Designing an antibody against the Tol-Pal system-associated acyl-CoA thioesterase

This site on the Tol-Pal system-associated acyl-CoA thioesterase from Pseudomonadota mixes acidic, basic and hydrophobic side chains along neighbouring strands and loops. A binder has to cover the greasy parts without leaving nearby polar groups stripped of water and short of partners. All structures and outcomes here are computed, and none is an experimental measurement.

The target sequence is: MATVSLLQAQFSWPIRVYYEDTDSGGVVYHSNYLNFMERARTEWLRSLGYEQTLLKDQLGVLFVVHDLSITYQRPAKFNDELNVECRLNKIGRSSLQFEQVIKRGTETLSKALVGVVCIDAEQFKPVSIPAQMKAKMEKL

The starting antibody Fv is: VH: EVQLVESGGGLVQPGGSLRLSCAASGFTISDYYMHWVRQAPGKGLEWVAYIRPDGGSTSYADSVKGRFTISADTSKNTAYLQMNSLRAEDTAVYYCARGKSRLISAMAYWGQGTLVTVSS VL: DIQMTQSPSSLSASVGDRVTITCRASQSILDDLAWYQQKPGKAPKLLIYSADDLQSGVPSRFSGSRSGTDFTLTISSLQPEDFATYYCQQDYFFPYPSTFGQGTKVEIK

In silico complex, binder last:
């Protein structure tokens, strides 16, 4: 999947739960839901043609999480097959808002709203999302 | 041509209910943020609610949360504001507005407004 | 909630004047701020979105800027049709409700 399509608003990334993801109660530790969501956002961006290391090297920018709101509805367990859905809800000058849902089949396990900010890689201050990237995202 | 036409305003007693409609033409309502904004006589603008594109989540001002419900019916290309437990301070002109694009919620298109009066 | 403090509440100006209106956000909202113009008896009209992006069809005498949590709308040379009330609006990050500033009435001197 090398090129972003009009379907990026419904991007999905598969995750298998391993023992390393679970706590002593046999369920996924709450912070690992965030890691699964970050993987999905990373792969969403890759599907647009943007490797994050190349963003830094070629465009001088990074994306960092600025705000997060998450709800845990049902536990994910060892050996579950999950789908981490990613939808871009809003684009600002320097920010993106994602809506993400973690599902097991048709069952929703967790929902989040995730705000990320485009920052200058050297000064660590907010900067505009590069125009070419923004144009691709607006076509979704 | 993008058009938004509000209807359903009128006089209602405190504690009553009213449903506002925002009929949209020239675009598909589920592709954009849809907003309700109100303005009491002689006062400033107050944002009331929005519904995100693609039947997404809703957001409400604290002053109306629990009493008002925004919704959209794609088959009728119409947004609604269901207003329950109305109070005198809900008296205002209610505007429907559409976001600039699917990802930009700034209100680029507005209806003419419909007056809601809550009075005994 | 995110409060938008708009100033001044009113101002008097002459045609040709440079007019500056400010909004301050109670917390960071990045560039998620819009400016609207409203004339009596009319719906608001979008002027600026994303703090400094000019809406299509809006004259270039209107501009927006940001410094931290302070946002400015500037009218470089006031025209007769610019006498109106101006509002800022933040629409930062869900779950925060969107909010307007209190408004600034620009009146003929």
């Amino acid at each position: 999947m090398a090129t972003v399509s009009l379907l990026q608003a419904q991007f999905s990334w598969p995750i298998r739960v391993y023992y390393e993801d679970t706590d002593s109660g046999g369920v996924v530790y709450h912070s690992n839901y965030l890691n699964f969501m970050e993987r999905a956002r990373t792969e969403w961006l890759r599907s647009l043609g943007y490797e994050q290391t190349l963003l830094k090297d070629q465009l001088g920018v990074l994306f960092v999480v600025h705000d997060l709101s998450i709800t845990y509805q049902r536990p994910a367990k060892f050996n579950d097959e999950l789908n981490v859905e990613c939808r871009l809800n809003k684009i600002g000058r320097s920010s993106l808002q994602f809506e993400q849902v973690i599902k097991r089949g048709t069952e929703t396990l967790s929902k989040a709203l995730v705000g990320v900010v485009c920052i200058d890689a050297e000064q660590f201050k907010p900067v505009s999302i590069p125009a070419q990237m923004k144009a691709k995202m607006e076509k979704l | 041509e993008v058009q938004l036409v509000e209807s359903g305003g009128g006089l209602v007693q405190p504690g009553g209910s009213l449903r506002l409609s925002c009929a949209a033409s020239g675009f598909t309502i589920s592709d954009y943020y849809m907003h309700w904004v109100r303005q009491a006589p002689g006062k400033g603008l107050e944002w009331v609610a929005y519904i995100r594109p693609d039947g997404g989540s809703t957001s409400y001002a604290d002053s109306v949360k629990g009493r008002f419900t925004i919704s959209a019916d794609t088959s009728k290309n119409t947004a609604y504001l269901q207003m329950n437990s109305l109070r005198a301070e809900d008296t205002a002109v209610y505007y429907c507005a559409r976001g600039k694009s699917r990802l930009i919620s700034a209100m680029a298109y507005w209806g003419q407004g419909t007056l809601v009066t809550v009075s005994s | 909630d995110i409060q938008m403090t708009q100033s001044p509440s009113s101002l008097s100006a002459s045609v040709g004047d440079r007019v500056t209106i400010t909004c301050r956000a109670s917390q960071s909202i990045l560039d998620d701020l819009a400016w609207y113009q409203q004339k009596p008896g009319k719906a608001p009209k979008l002027l600026i979105y994303s703090a400094d992006d000019l809406q299509s069809g809006v004259p270039s005498r209107f501009s927006g800027s940001r410094s931290g949590t302070d946002f400015t709308l500037t009218i470089s040379s006031l025209q007769p049709e610019d006498f109106a009330t101006y509002y800022c609006q933040q629409d930062y990050f869900f779950p925060y409700p969107s909010t307007f500033g209190q408004g600034t009435k620009v009146e003929i001197k």

Numbering runs sequentially along each chain, without an antibody numbering scheme. At the outset, heavy-chain L103 lies against target L88, K90 and I91, while light-chain CDR-L3 covers the strands around target D67, Q97 and L113. This Fv is the current lead until a design surpasses it.

The first design, heavy-chain Y33T/I104K, leaves predicted binding about the same. In CDR-H1, Y33 hydrogen-bonds to the backbone of target N89, whereas the shorter threonine finds no lasting partner. In CDR-H3, I104 only grazes target I91 and E138, and lysine forms a salt bridge with E138. Loss and gain may cancel, but the effects cannot be separated. Neither replacement is kept.

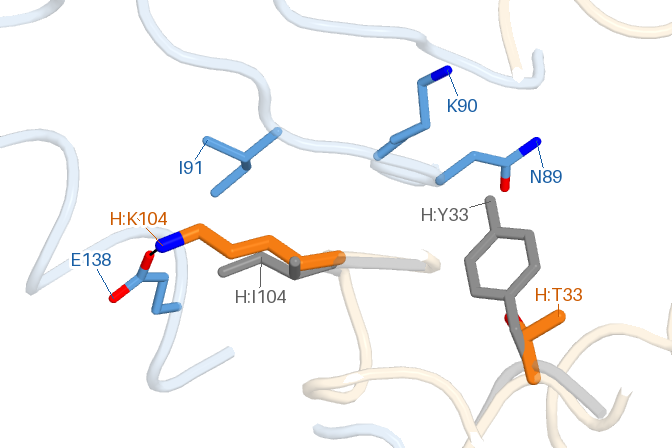
Heavy-chain Y33T/I104K beside target N89, K90, I91 and E138, with old side chains gray, new ones orange and target residues blue. These views use one predicted model apiece and draw its polar contacts as dashes; the discussion ignores those that don't recur across predictions.

Light-chain P95W is a probable wash for binding. The CDR-L3 proline makes no steady contact, while tryptophan reaches target D67 and L113. Covering a leucine should help, but crowding an aspartate may offset that. The current lead stands.

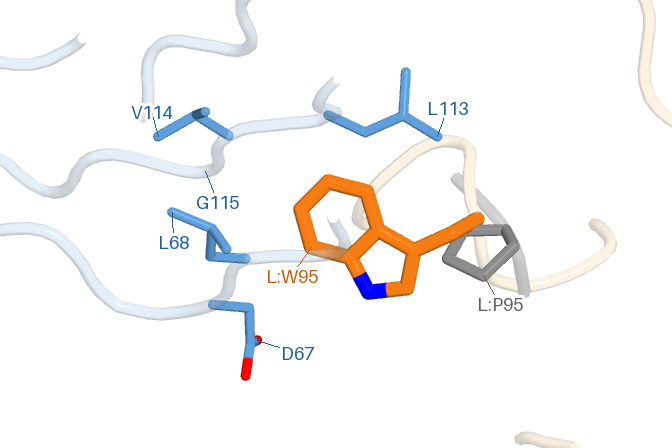
Light-chain P95W with target D67, L68, L113, V114 and G115.

As a variant of the current lead, light-chain L30I is predicted to bind about equally well. The CDR-L1 leucine brushes target S94, S95 and V117, and isoleucine settles against H66 and V117. The isomers seem to serve similarly here, and leucine stays.

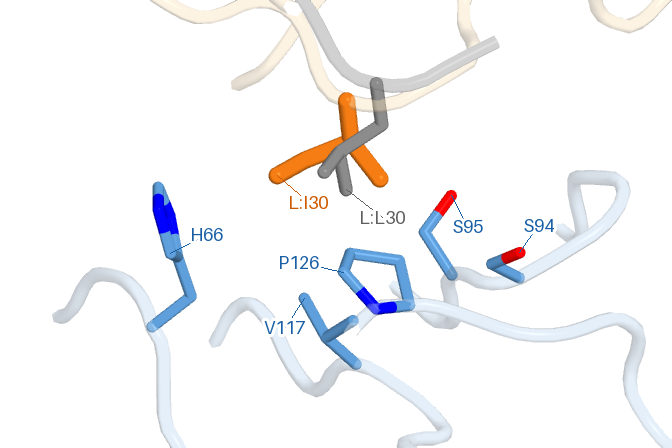
Light-chain L30I with target H66, S94, S95, V117 and P126.

For light-chain Y92M, predicted binding moves neither up nor down. The CDR-L3 tyrosine hydrogen-bonds to target H66 and D67 and, through its backbone, to K90. Methionine touches the target only lightly, and neighbouring F93 loses contacts too. New salt bridges, from heavy-chain D54 to target R87 and light-chain D32 to target K90, may compensate. The replacement is set aside.

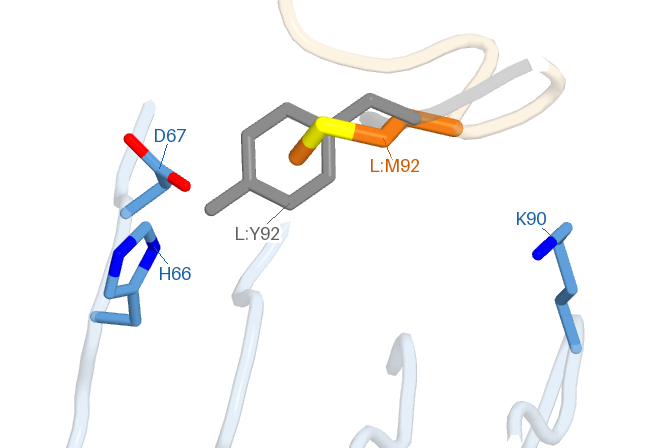
Light-chain Y92M with target H66, D67 and K90.

Light-chain D52W is a probable improvement in binding. The CDR-L2 aspartate hardly meets target R93, whereas tryptophan rests against it. A broad aromatic ring suits arginine's flat, charged head and aliphatic stem, which plausibly beats an acid that never pairs with it. This design becomes the current lead.

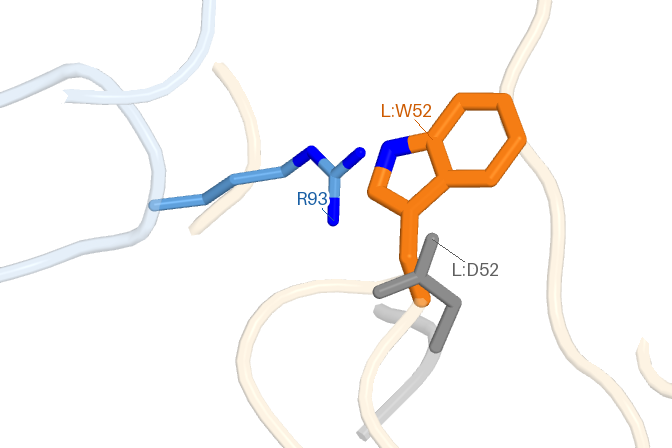
Light-chain D52W beside target R93.

On this new background, light-chain P95W is expected to bind about as well as the current lead. Tryptophan replaces the unengaged proline and meets target D67, S69 and L113, while light-chain F94 picks up target Q97. The added contact brings no evident benefit, and proline remains.

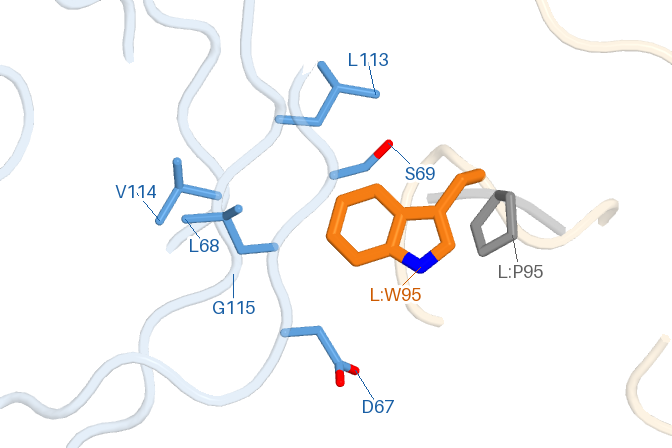
Light-chain P95W with target D67, L68, S69, L113, V114 and G115.

With heavy-chain I104F, predicted binding goes down. Phenylalanine presses against target I91, G92 and E138, where isoleucine makes only glancing contact, but heavy-chain L103 loses its packing against target N89. The ring may disturb its neighbour or shield the glutamate without pairing its charge. Isoleucine is retained.

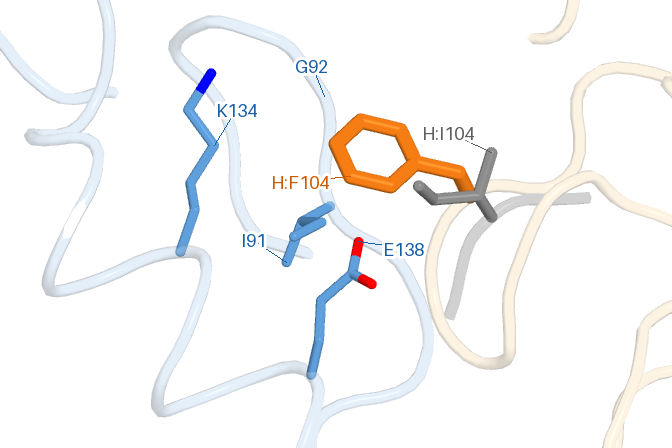
Heavy-chain I104F with target I91, G92, K134 and E138.

Heavy-chain R102E probably impairs binding. This CDR-H3 arginine loosely touches target L6, L7, Q8, N89, E138 and L140, while glutamate keeps only a faint contact with N89. Shorter reach and a negative charge near target E138 could both contribute. Arginine stays.

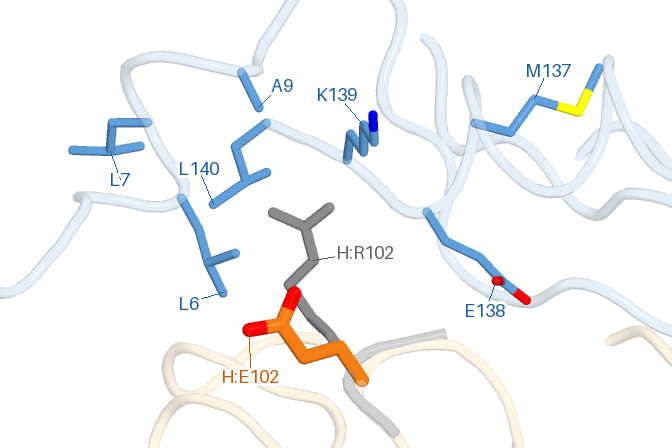
Heavy-chain R102E with target L6, L7, A9, M137, E138, K139 and L140.

Heavy-chain G55S with light-chain P95W gives a stronger predicted binder than the current lead. Neither original residue holds a steady contact. The CDR-H2 serine now hydrogen-bonds to target E99, as does nearby heavy-chain S57, and the tryptophan lies against target D67 and L68. Since P95W alone makes little difference on the same background, the serine appears to tip the balance, although it may need the tryptophan. Both replacements pass into the current lead.

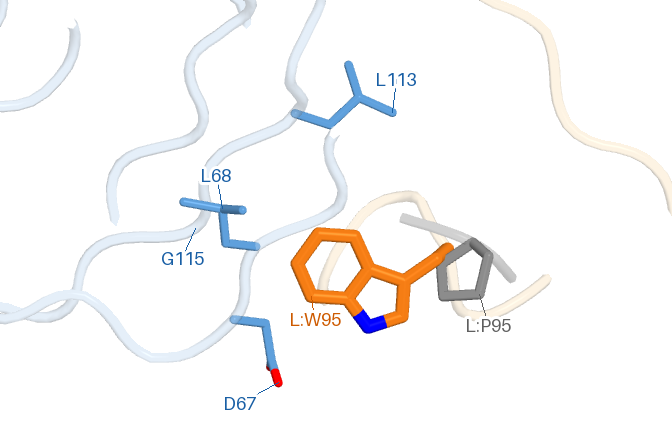
Light-chain P95W with target D67, L68, L113 and G115.

Light-chain Y92E moves predicted binding upward. Glutamate gives up tyrosine's hydrogen bond to target H66, keeps the backbone bond to K90, and adds a salt bridge with K90 and a hydrogen bond to Q97. Light-chain F94 also shifts from target L113 and V114 toward H66 and S95. An acid seems to complement this lysine and amide in a way that neither tyrosine nor methionine does, though the repacking may matter too. This is now the current lead.

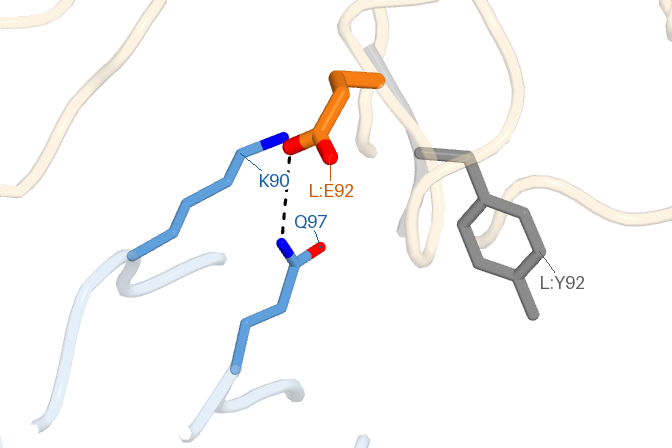
Light-chain Y92E with target K90 and Q97, the old binder laid onto the new pose.

Heavy-chain D31E with light-chain F94Y is a probable large impairment of binding. In CDR-H1, the slight contact between D31 and target L6 disappears. F94 lies across target H66, D67, S95, Q97, G115 and V117. Tyrosine hydrogen-bonds to the backbone of target V116 but loses Q97 and V117, and the salt bridge from light-chain E92 to target K90 breaks. The hydroxyl may displace a well-seated ring, though neither replacement is tested alone. Both are dropped.

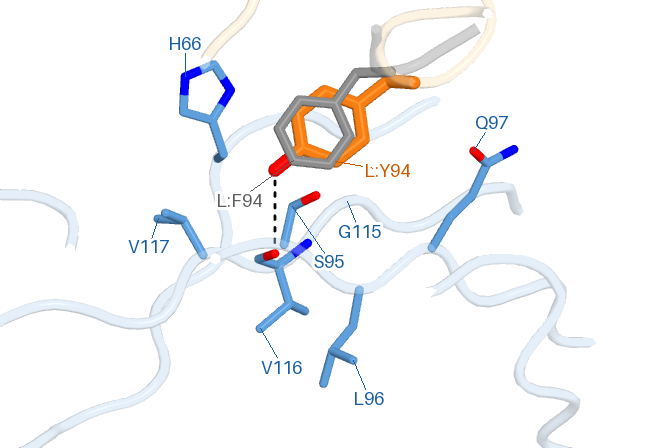
Light-chain F94Y with target H66, S95, L96, Q97, G115, V116 and V117.

Light-chain D53T/W95P is predicted to bind more weakly than the current lead. Threonine loses the CDR-L2 aspartate's salt bridge with target R93. Tryptophan by now covers target Q97, L113, V114 and G115, while proline meets only D67. The links from heavy-chain S57 to target E99 and light-chain E92 to target K90 also vanish. Either replacement could be responsible, and neither is kept.

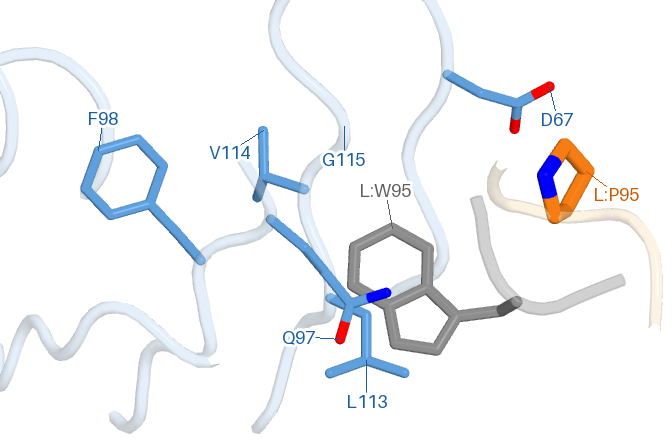
Light-chain W95P with target D67, Q97, F98, L113, V114 and G115.

For light-chain D53N, predicted binding holds level. Asparagine only skims target R93 in place of the salt bridge, and light-chain E92 loses its bridge to target K90. Neither ion pair therefore seems essential, which hints that removing W95 matters more in the preceding design. The current lead is unchanged.

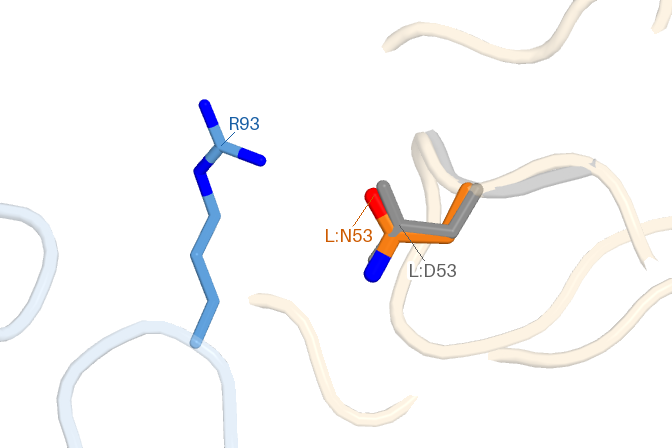
Light-chain D53N beside target R93.

Light-chain F93W/F94L probably impairs binding severely. Position 93 moves from target H66 to K90, S95 and Q97, while leucine at 94 leaves H66, S95, G115 and V117 and picks up L113 and V114. The pose shifts, and heavy-chain S55 and S57 lose target E99. Redistributing bulk in CDR-L3 seems to unseat the interface, though blame cannot be assigned to one replacement. Both are discarded.

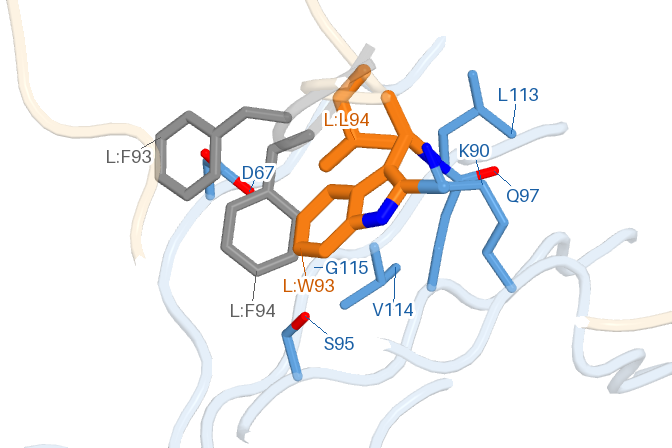
Light-chain F93W/F94L with target D67, K90, S95, Q97, L113, V114 and G115.

The best design overall carries heavy-chain G55S and light-chain D52W/Y92E/P95W. It is predicted to bind far better than the starting Fv, with a confidently modelled interface.

Its sequence is: VH: EVQLVESGGGLVQPGGSLRLSCAASGFTISDYYMHWVRQAPGKGLEWVAYIRPDSGSTSYADSVKGRFTISADTSKNTAYLQMNSLRAEDTAVYYCARGKSRLISAMAYWGQGTLVTVSS VL: DIQMTQSPSSLSASVGDRVTITCRASQSILDDLAWYQQKPGKAPKLLIYSAWDLQSGVPSRFSGSRSGTDFTLTISSLQPEDFATYYCQQDEFFWYPSTFGQGTKVEIK

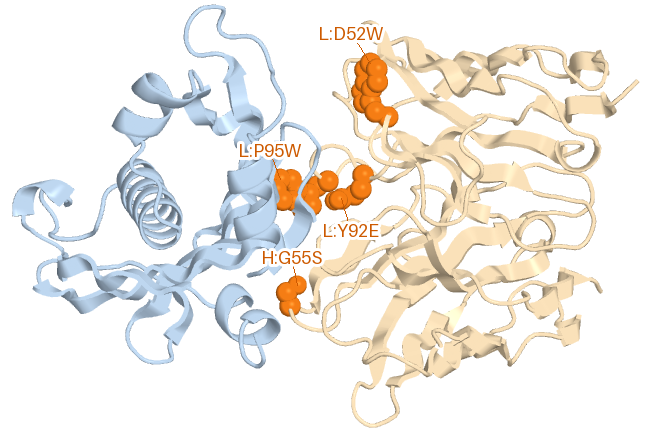
The whole final complex, with the target pale blue, the binder pale orange and side chains that differ from the start as orange spheres.

For this target, the predictions favor aromatic cover over the strands, with polar partners alongside. In the light chain, that means phenylalanines at 93 and 94 over the patch around target H66, tryptophan at 95 near target L113, tryptophan at 52 against target R93, and glutamate at 92 facing target K90 and Q97. Light-chain 30 accepts leucine or isoleucine, and 53 accepts aspartate or asparagine. In the heavy chain, the predictions favor small hydroxyl side chains at 55 and 57 for target E99, and arginine at 102. Heavy-chain L103, never varied, supplies packing and a backbone hydrogen bond at target I91. The predictions argue against an acid at heavy-chain 102 or phenylalanine at 104, and suggest caution in reshaping light-chain 93 to 95, since extra contacts there or elsewhere do not by themselves improve a design.